Researcher: The target is a BolA-like protein, with this sequence: MTTDEVKHIIENGIPGAKAEVKDLTGTGDHFQADVVSAAFEGLTMIKQHKMVYEALGDLMKGPIHALKLATRKE

The starting design is a 79-residue minibinder: SLPVPDRIMQEYLAISDRGIDLFKALLLRGDRAGARRTARKYARKLRDFVHEKAKREESDEDFRDLDAIRRTRTFTMLQ

Computed backbone of the complex, before any changes:
């Protein structure tokens, strides 16, 4: 997968989110994502990360082998 | 101080991110067998962490959420 594909899927799956995505290995399956969204307000970090994993869905079961994830409300 | 779920998530991420870093380093060196061993090792570390520490200190919902995240990452790292 490309970083742009991962970015757009996260941003479409979480209202108002902005994602910055890096390919850690250059192989299109190991990513780092930094996600900012007001939708994270009032949520624990576990819930914030759950939202991102749900937005990525089945991609986490095959195409994405590893994800370093950080989330912030602002 | 951080809420308990946030402290648990930070501890989880410290383990997970270290596993990802070691896996990446081994892949870049061409050591695919070492990378697979690292993935299995850290999948076990994360499973043990969630089942022993997070369960004792989290609500049932937080445990279920964190365990779901762990199962997704564990599956991905083993492939």
């Amino acid at each position: 997968m490309t970083t742009d594909e991962v970015k757009h899927i996260i941003e479409n799956g979480i209202p108002g989110a902005k994602a910055e995505v890096k390919d850690l290995t250059g192989t299109g399956d190991h990513f780092q994502a930094d996600v900012v969204s007001a939708a994270f307000e009032g949520l624990t970090m576990i819930k914030q990360h759950k939202m991102v994993y749900e937005a990525l869905g089945d991609l986490m079961k095959g195409p994405i082998h590893a994800l370093k994830l950080a989330t912030r409300k602002e | 101080s951080l809420p308990v779920p946030d402290r648990i998530m930070q501890e989880y991420l410290a383990i997970s991110d270290r596993g990802i870093d070691l896996f990446k380093a081994l892949l870049l060196r061409g050591d695919r067998a070492g990378a697979r061993r690292t993935a299995r090792k850290y999948a076990r570390k994360l499973r043990d962490f969630v089942h022993e520490k997070a369960k004792r200190e989290e609500s049932d919902e937080d445990f279920r959420d964190l365990d779901a995240i762990r199962r997704t990452r564990t599956f991905t790292m083993l492939q």

Where do they meet?

Modeller: All the structures and outcomes here are computed from models of the interface, not measured. Binder helix 1 runs from the target's Thr44, Met45, Ile46 and His49, across its strand residues Ala66 and Lys68, to its Leu24, Thr25 and His30. Binder helix 3 faces the target's helical residues Lys47, Lys50, Tyr53 and Met60.

Researcher: How does the mutant with Phe23Ile and Lys24Val in binder helix 1 fare?

Modeller: It comes out ahead in the prediction and becomes the running best. Ile23 only grazes target His30, where the phenylalanine rested. Val24 stays against target Leu24 and Thr25, without the lysine's hydrogen bond to the Leu24 backbone, and binder Leu27 and Leu28 now reach Thr25. Smaller side chains may let the helix settle against this loop, though neither change is isolated.

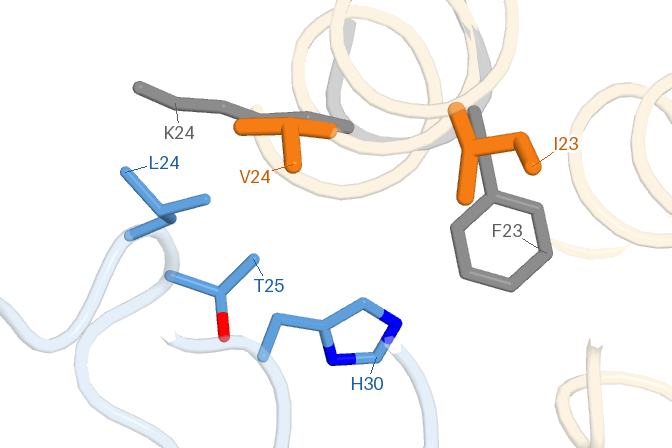
Phe23Ile and Lys24Val, with old side chains in gray, new ones in orange, and target Leu24, Thr25 and His30 in blue. The close-ups each come from a single predicted structure, whose polar contacts are dashed; some don't hold up in repeat predictions, and the text doesn't count them.

Researcher: What about Gln10Glu in helix 1 with Leu66Val in helix 3?

Modeller: That pair falls behind the running best. Glu10 lies against target Met45 as glutamine did, and Val66 makes fuller contact with target Ile46 than leucine did. However, binder Ile69 loses target His49, and binder Thr72 loses target Met60. Helix 3 may sit less well, but either change could be responsible.

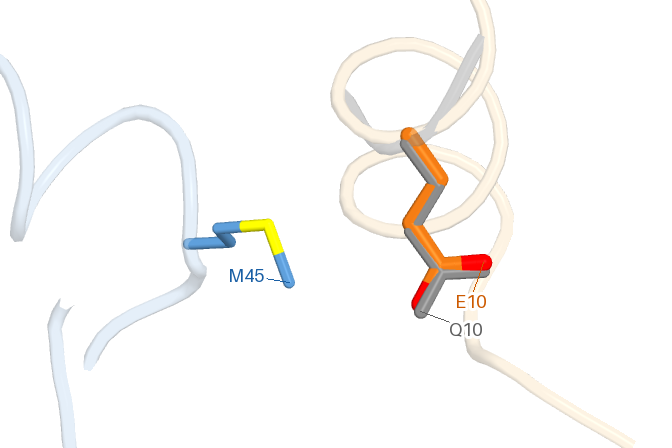
Gln10Glu beside target Met45.

Researcher: And Glu58Leu, in a binder loop?

Modeller: The prediction puts it ahead, so it joins the running best. The glutamate had no lasting contact with the target, whereas leucine rests on target Ile46. The likely benefit is that a nonpolar side chain helps shield this isoleucine from water, a job poorly suited to a carboxylate.

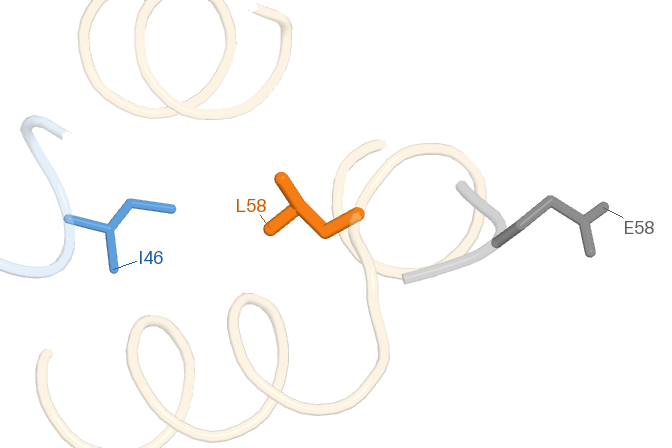
Glu58Leu by target Ile46, with the old binder laid onto the new pose.

Researcher: What do Ile20Val in helix 1 and Ile69Val in helix 3 do?

Modeller: They come out about level, leaving the running best unchanged. Val20 still meets target Ala66 and Lys68, while Val69 keeps target Lys50 and Tyr53 but no longer reaches His49. Both sites seem to accept a slightly shorter branched side chain.

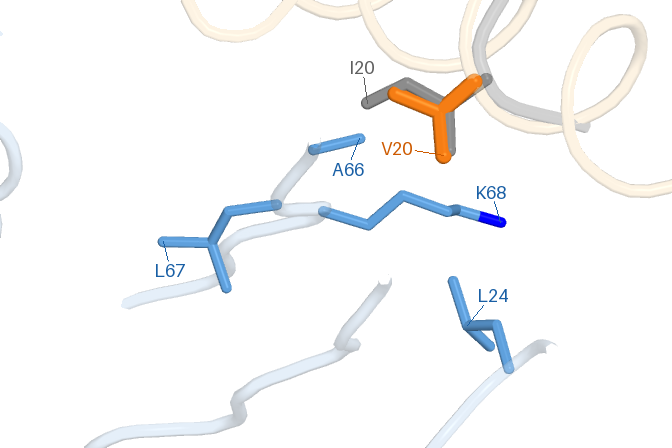
Ile20Val with target Leu24, Ala66, Leu67 and Lys68.

Researcher: How about Asp21Ser in helix 1 with Glu61Ile in helix 3?

Modeller: This mutant comes out behind and is set aside. The salt bridge from Asp21 to target Lys68 becomes a hydrogen bond from serine. The bridge from Glu61 to target Lys47 disappears, and isoleucine finds no stable partner. Lost charge pairing is a plausible cause, although this pair cannot show which loss matters more.

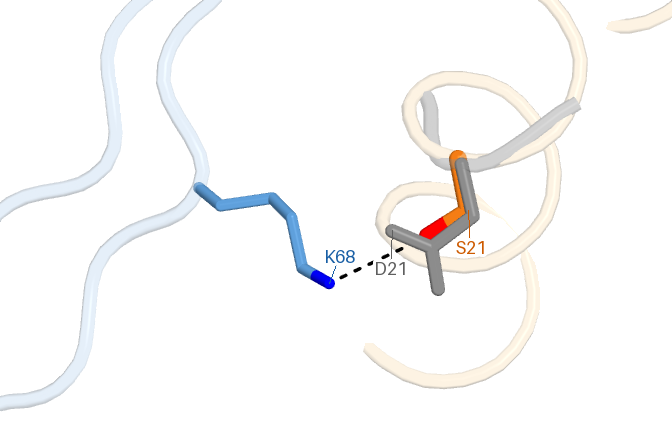
Asp21Ser next to target Lys68.

Researcher: What happens with Thr76Ala in helix 3?

Modeller: The prediction hardly moves, and the running best keeps threonine. Thr76 hydrogen-bonds to the backbone of target Met60 and touches target Ile64 and His65, while alanine holds no steady contact. Those interactions apparently add little net benefit.

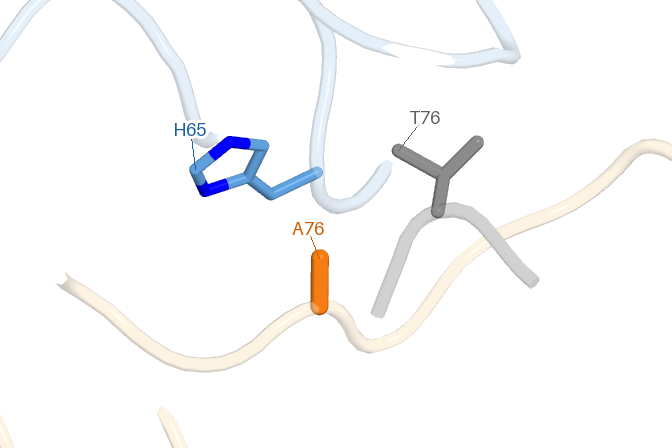
Thr76Ala near target His65, with the old binder laid onto the new pose.

Researcher: And Asp17Trp, in helix 1?

Modeller: It roughly ties with the running best and is not kept. Aspartate touches target Lys68. Tryptophan does too, and also spreads onto target Leu69 and Ala70, hydrogen-bonding to the Leu69 backbone. The contacts do not explain why this broader footprint brings no advantage.

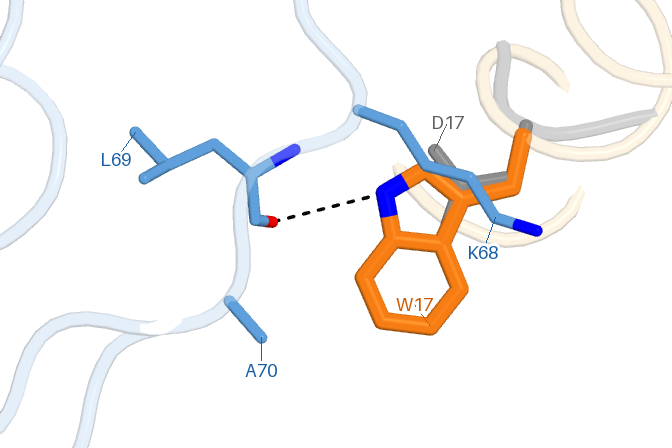
Asp17Trp alongside target Lys68, Leu69 and Ala70.

Researcher: Where does Leu28Glu in helix 1 with Phe75Met in helix 3 land?

Modeller: About even, so neither change carries forward. Leu28 rests on target Thr25, whereas glutamate only brushes target Leu24, and binder Leu27 loses Thr25 as well. Methionine, like phenylalanine, scarcely reaches target Lys61. The leucine contacts with Thr25 thus look dispensable, which cautions against crediting them for the earlier gain.

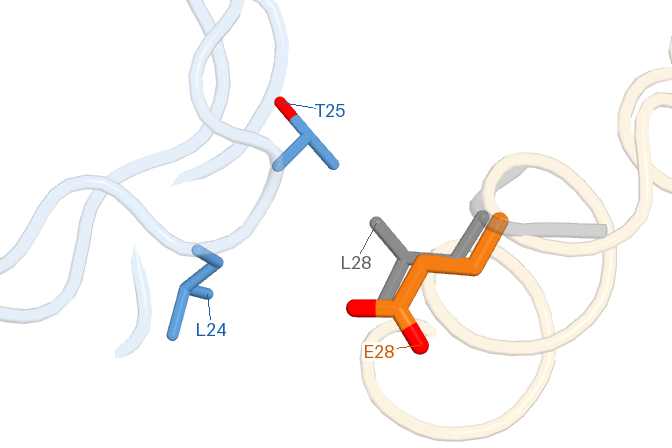
Leu28Glu with target Leu24 and Thr25.

Researcher: What about Ile23Val with Phe75Tyr?

Modeller: The result is level, and the running best stands. Valine remains at the fringe of target His30, as isoleucine was. Tyrosine lies more fully against target Lys61 than phenylalanine, without evident benefit to the pair.

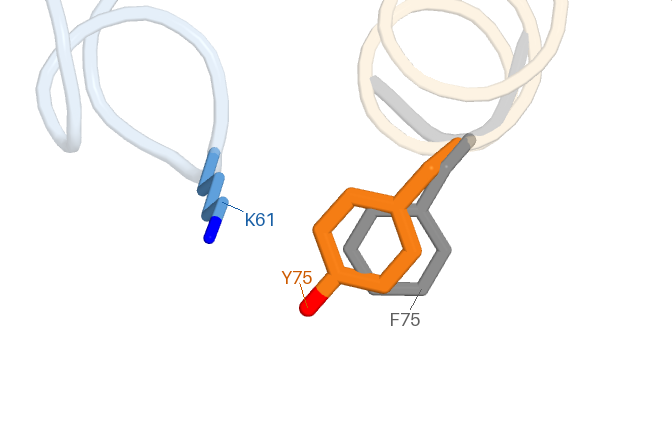
Phe75Tyr beside target Lys61.

Researcher: How do Thr72Leu and Thr76Asn, both in helix 3, compare?

Modeller: They come out neither ahead nor behind, and are left out. Leu72 keeps target Tyr53 and trades Met60 for Lys61. Asn76 keeps target His65 but gives up Ile64 and the hydrogen bond to the Met60 backbone. This stretch appears to tolerate several arrangements.

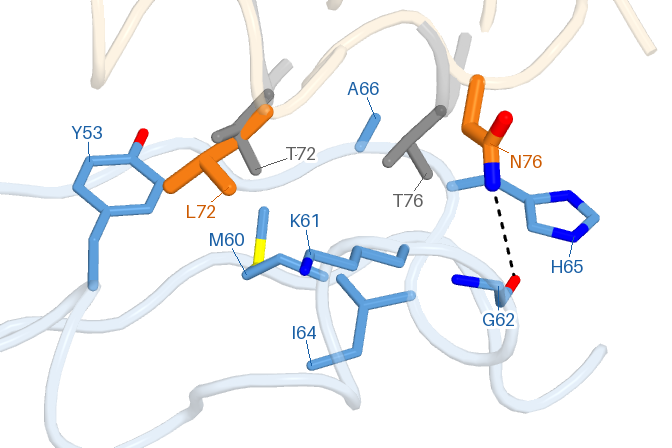
Thr72Leu and Thr76Asn among target Tyr53, Met60, Lys61, Ile64 and His65.

Researcher: And Arg73Val with Thr76Ala, in the same helix?

Modeller: This mutant comes out ahead, and both changes enter the running best. Arg73 hydrogen-bonded to target Tyr53 and the backbone of target Leu67; valine instead sits against Tyr53, which binder Thr72 no longer touches. Ala76 retains only target His65. Since Thr76Ala alone was level, the gain probably depends on Arg73Val, by itself or together with the alanine. A compact nonpolar group may suit the tyrosine ring better than a charge that is costly to bury.

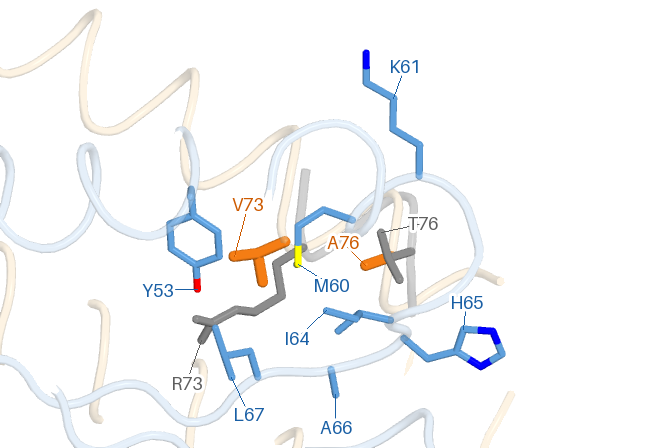
Arg73Val and Thr76Ala with target Tyr53, Met60, Ile64, His65 and Leu67.

Researcher: What comes of Asp21Pro in helix 1 with Asp62Glu in helix 3?

Modeller: They about match the running best, which stays as it is. Proline loses the salt bridge to target Lys68. Glu62 skims target Ile46, where aspartate skimmed both Ile46 and Lys47. Binder Ile69 gains target Ile46, while binder Ile20 loses target Ala66. The Asp21 bridge seems expendable here, hinting that Glu61Ile was the costlier partner of Asp21Ser.

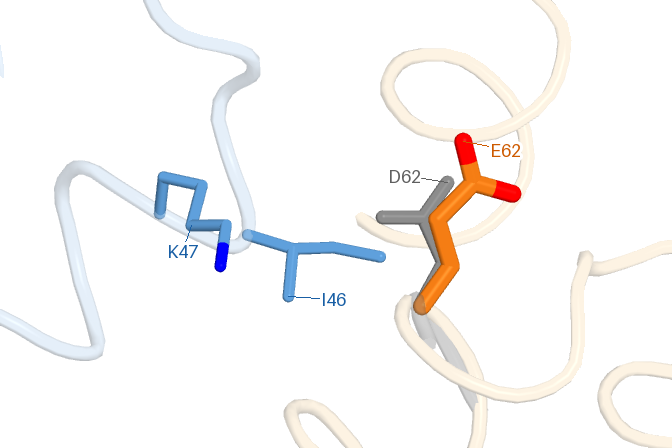
Asp62Glu near target Ile46 and Lys47.

Researcher: What does Phe75Tyr do by itself?

Modeller: It makes no appreciable difference and is not adopted. In the present running best, phenylalanine already lies against target Lys61, and tyrosine does the same. The added hydroxyl seems to offer nothing useful.

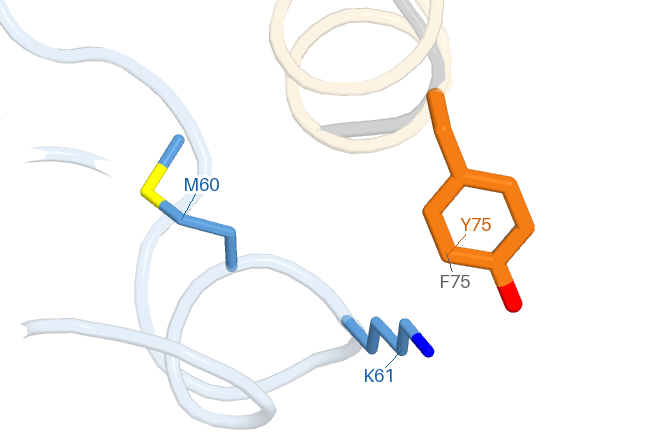
Phe75Tyr with target Met60 and Lys61.

Researcher: How about Ile20Arg in helix 1 with Leu66Asp in helix 3?

Modeller: That mutant comes out far behind and is dropped. In the running best, Ile20 covers target Ala66 and Lys68, and Leu66 rests on target Ile46. The mutant cannot be placed reliably, so its contacts are unknown. Charges probably suit these sites poorly, with arginine approaching a lysine and aspartate facing a hydrocarbon, but their effects cannot be separated.

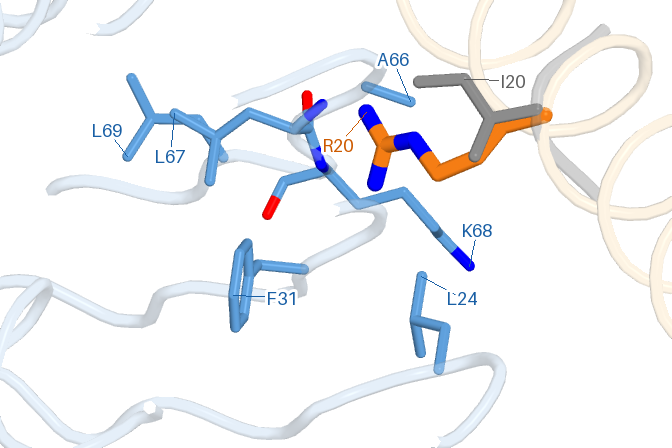
Ile20Arg laid onto the earlier design's pose, with target Leu24, Phe31, Ala66, Leu67, Lys68 and Leu69.

Researcher: And Asp6Asn in helix 1 with Ile69Val?

Modeller: The prediction is essentially unchanged, as is the running best. Asn6 preserves both the packing and the backbone hydrogen bond with target Met45, so the charge seems unnecessary. Val69 again keeps target Lys50 and Tyr53 while losing His49. Elsewhere, binder Thr72 regains target Tyr53, and binder Gln79 leaves target His65.

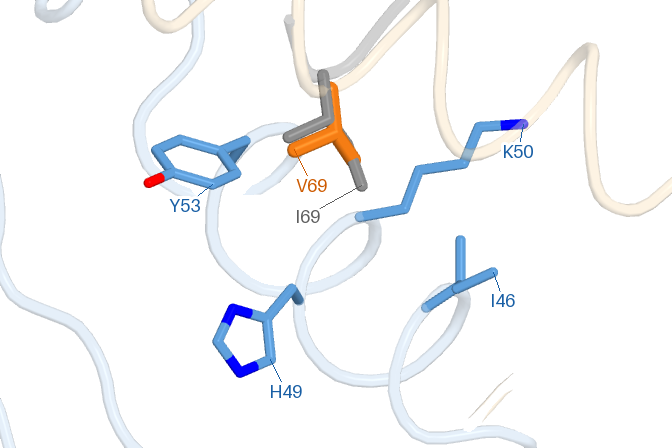
Ile69Val among target Ile46, His49, Lys50 and Tyr53.

Researcher: What about Pro5Ala and Leu28Thr, at opposite ends of helix 1?

Modeller: They finish on a par with the running best and are not retained. Alanine touches target Thr44 just as proline does. Thr28 loses the leucine's contact with target Thr25, while binder Ile69 picks up target Ile46. Both ends of the helix look permissive.

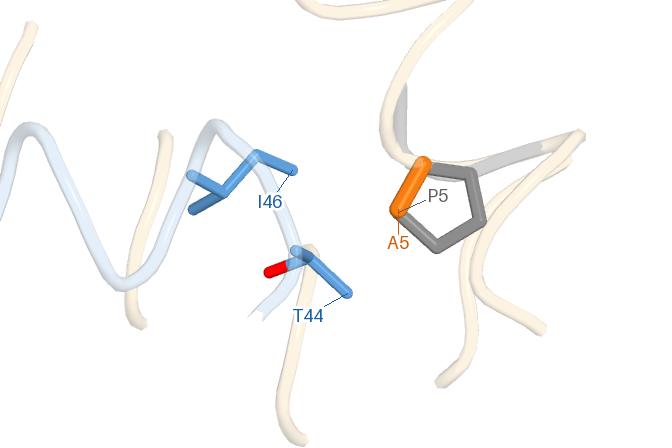
Pro5Ala near target Thr44 and Ile46.

Researcher: How does Arg40Glu in helix 2 fare?

Modeller: It comes out level, and arginine stays. Neither side chain makes a persistent contact with the target, which probably explains why reversing the charge matters so little.

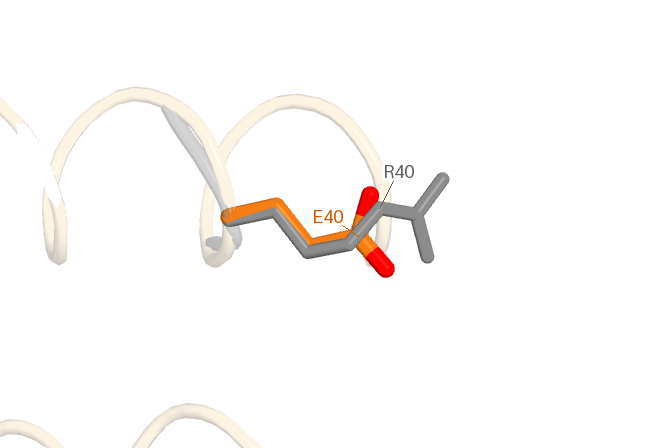
Arg40Glu, with no target residue close enough to be drawn.

Researcher: And Gln10Leu with Asp17Asn, in helix 1?

Modeller: This pair is about even too, and is not carried forward. Leu10 keeps the contact with target Met45, Asn17 keeps that with target Lys68, and binder Ala76 gains target Met60. Position 10 apparently need not be polar, nor position 17 charged.

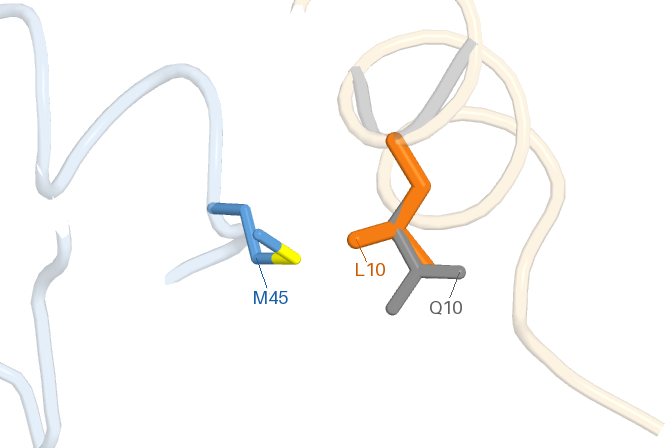
Gln10Leu beside target Met45.

Researcher: Which design is best overall?

Modeller: The one carrying Phe23Ile, Lys24Val, Glu58Leu, Arg73Val and Thr76Ala. It comes out far ahead of the start, with a confidently predicted interface. Its sequence is: SLPVPDRIMQEYLAISDRGIDLIVALLLRGDRAGARRTARKYARKLRDFVHEKAKRELSDEDFRDLDAIRRTVTFAMLQ

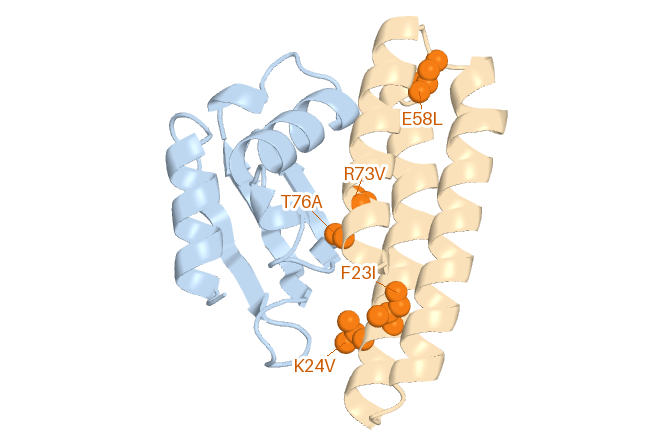
The whole final complex, with the target in pale blue, the binder in pale orange, and side chains that differ from the start as orange spheres.

Researcher: So what does this target want from a binder?

Modeller: The predictions favor nonpolar cover for its helical face. Binder Met9, Leu58 and Leu66 surround target Ile46, with the clearest evidence for Leu58, while binder Ile69 and Val73 meet target Tyr53. Binder Met9 and Leu13 also touch target His49, though neither is varied. Compact, branched side chains appear to suit the rest: isoleucine or valine at binder position 20 against the target strand, and binder Ile23 with Val24 near the target's Leu24 loop.

They also favor keeping the acids opposite target Lys47 and Lys50, namely binder Glu61 and, judging from contacts alone, Asp65. At binder position 6, either aspartate or asparagine supplies the hydrogen bond to the target Met45 backbone. Binder positions 5, 17, 28, 40, 72, 75 and 76 tolerate the alternatives tried.

The predictions argue most strongly against placing charges at binder positions 20 and 66 together. They also disfavor removing the acids at 21 and 61 together, and pairing Gln10Glu with Leu66Val. Extra contacts or hydrogen bonds alone do not ensure better predicted binding.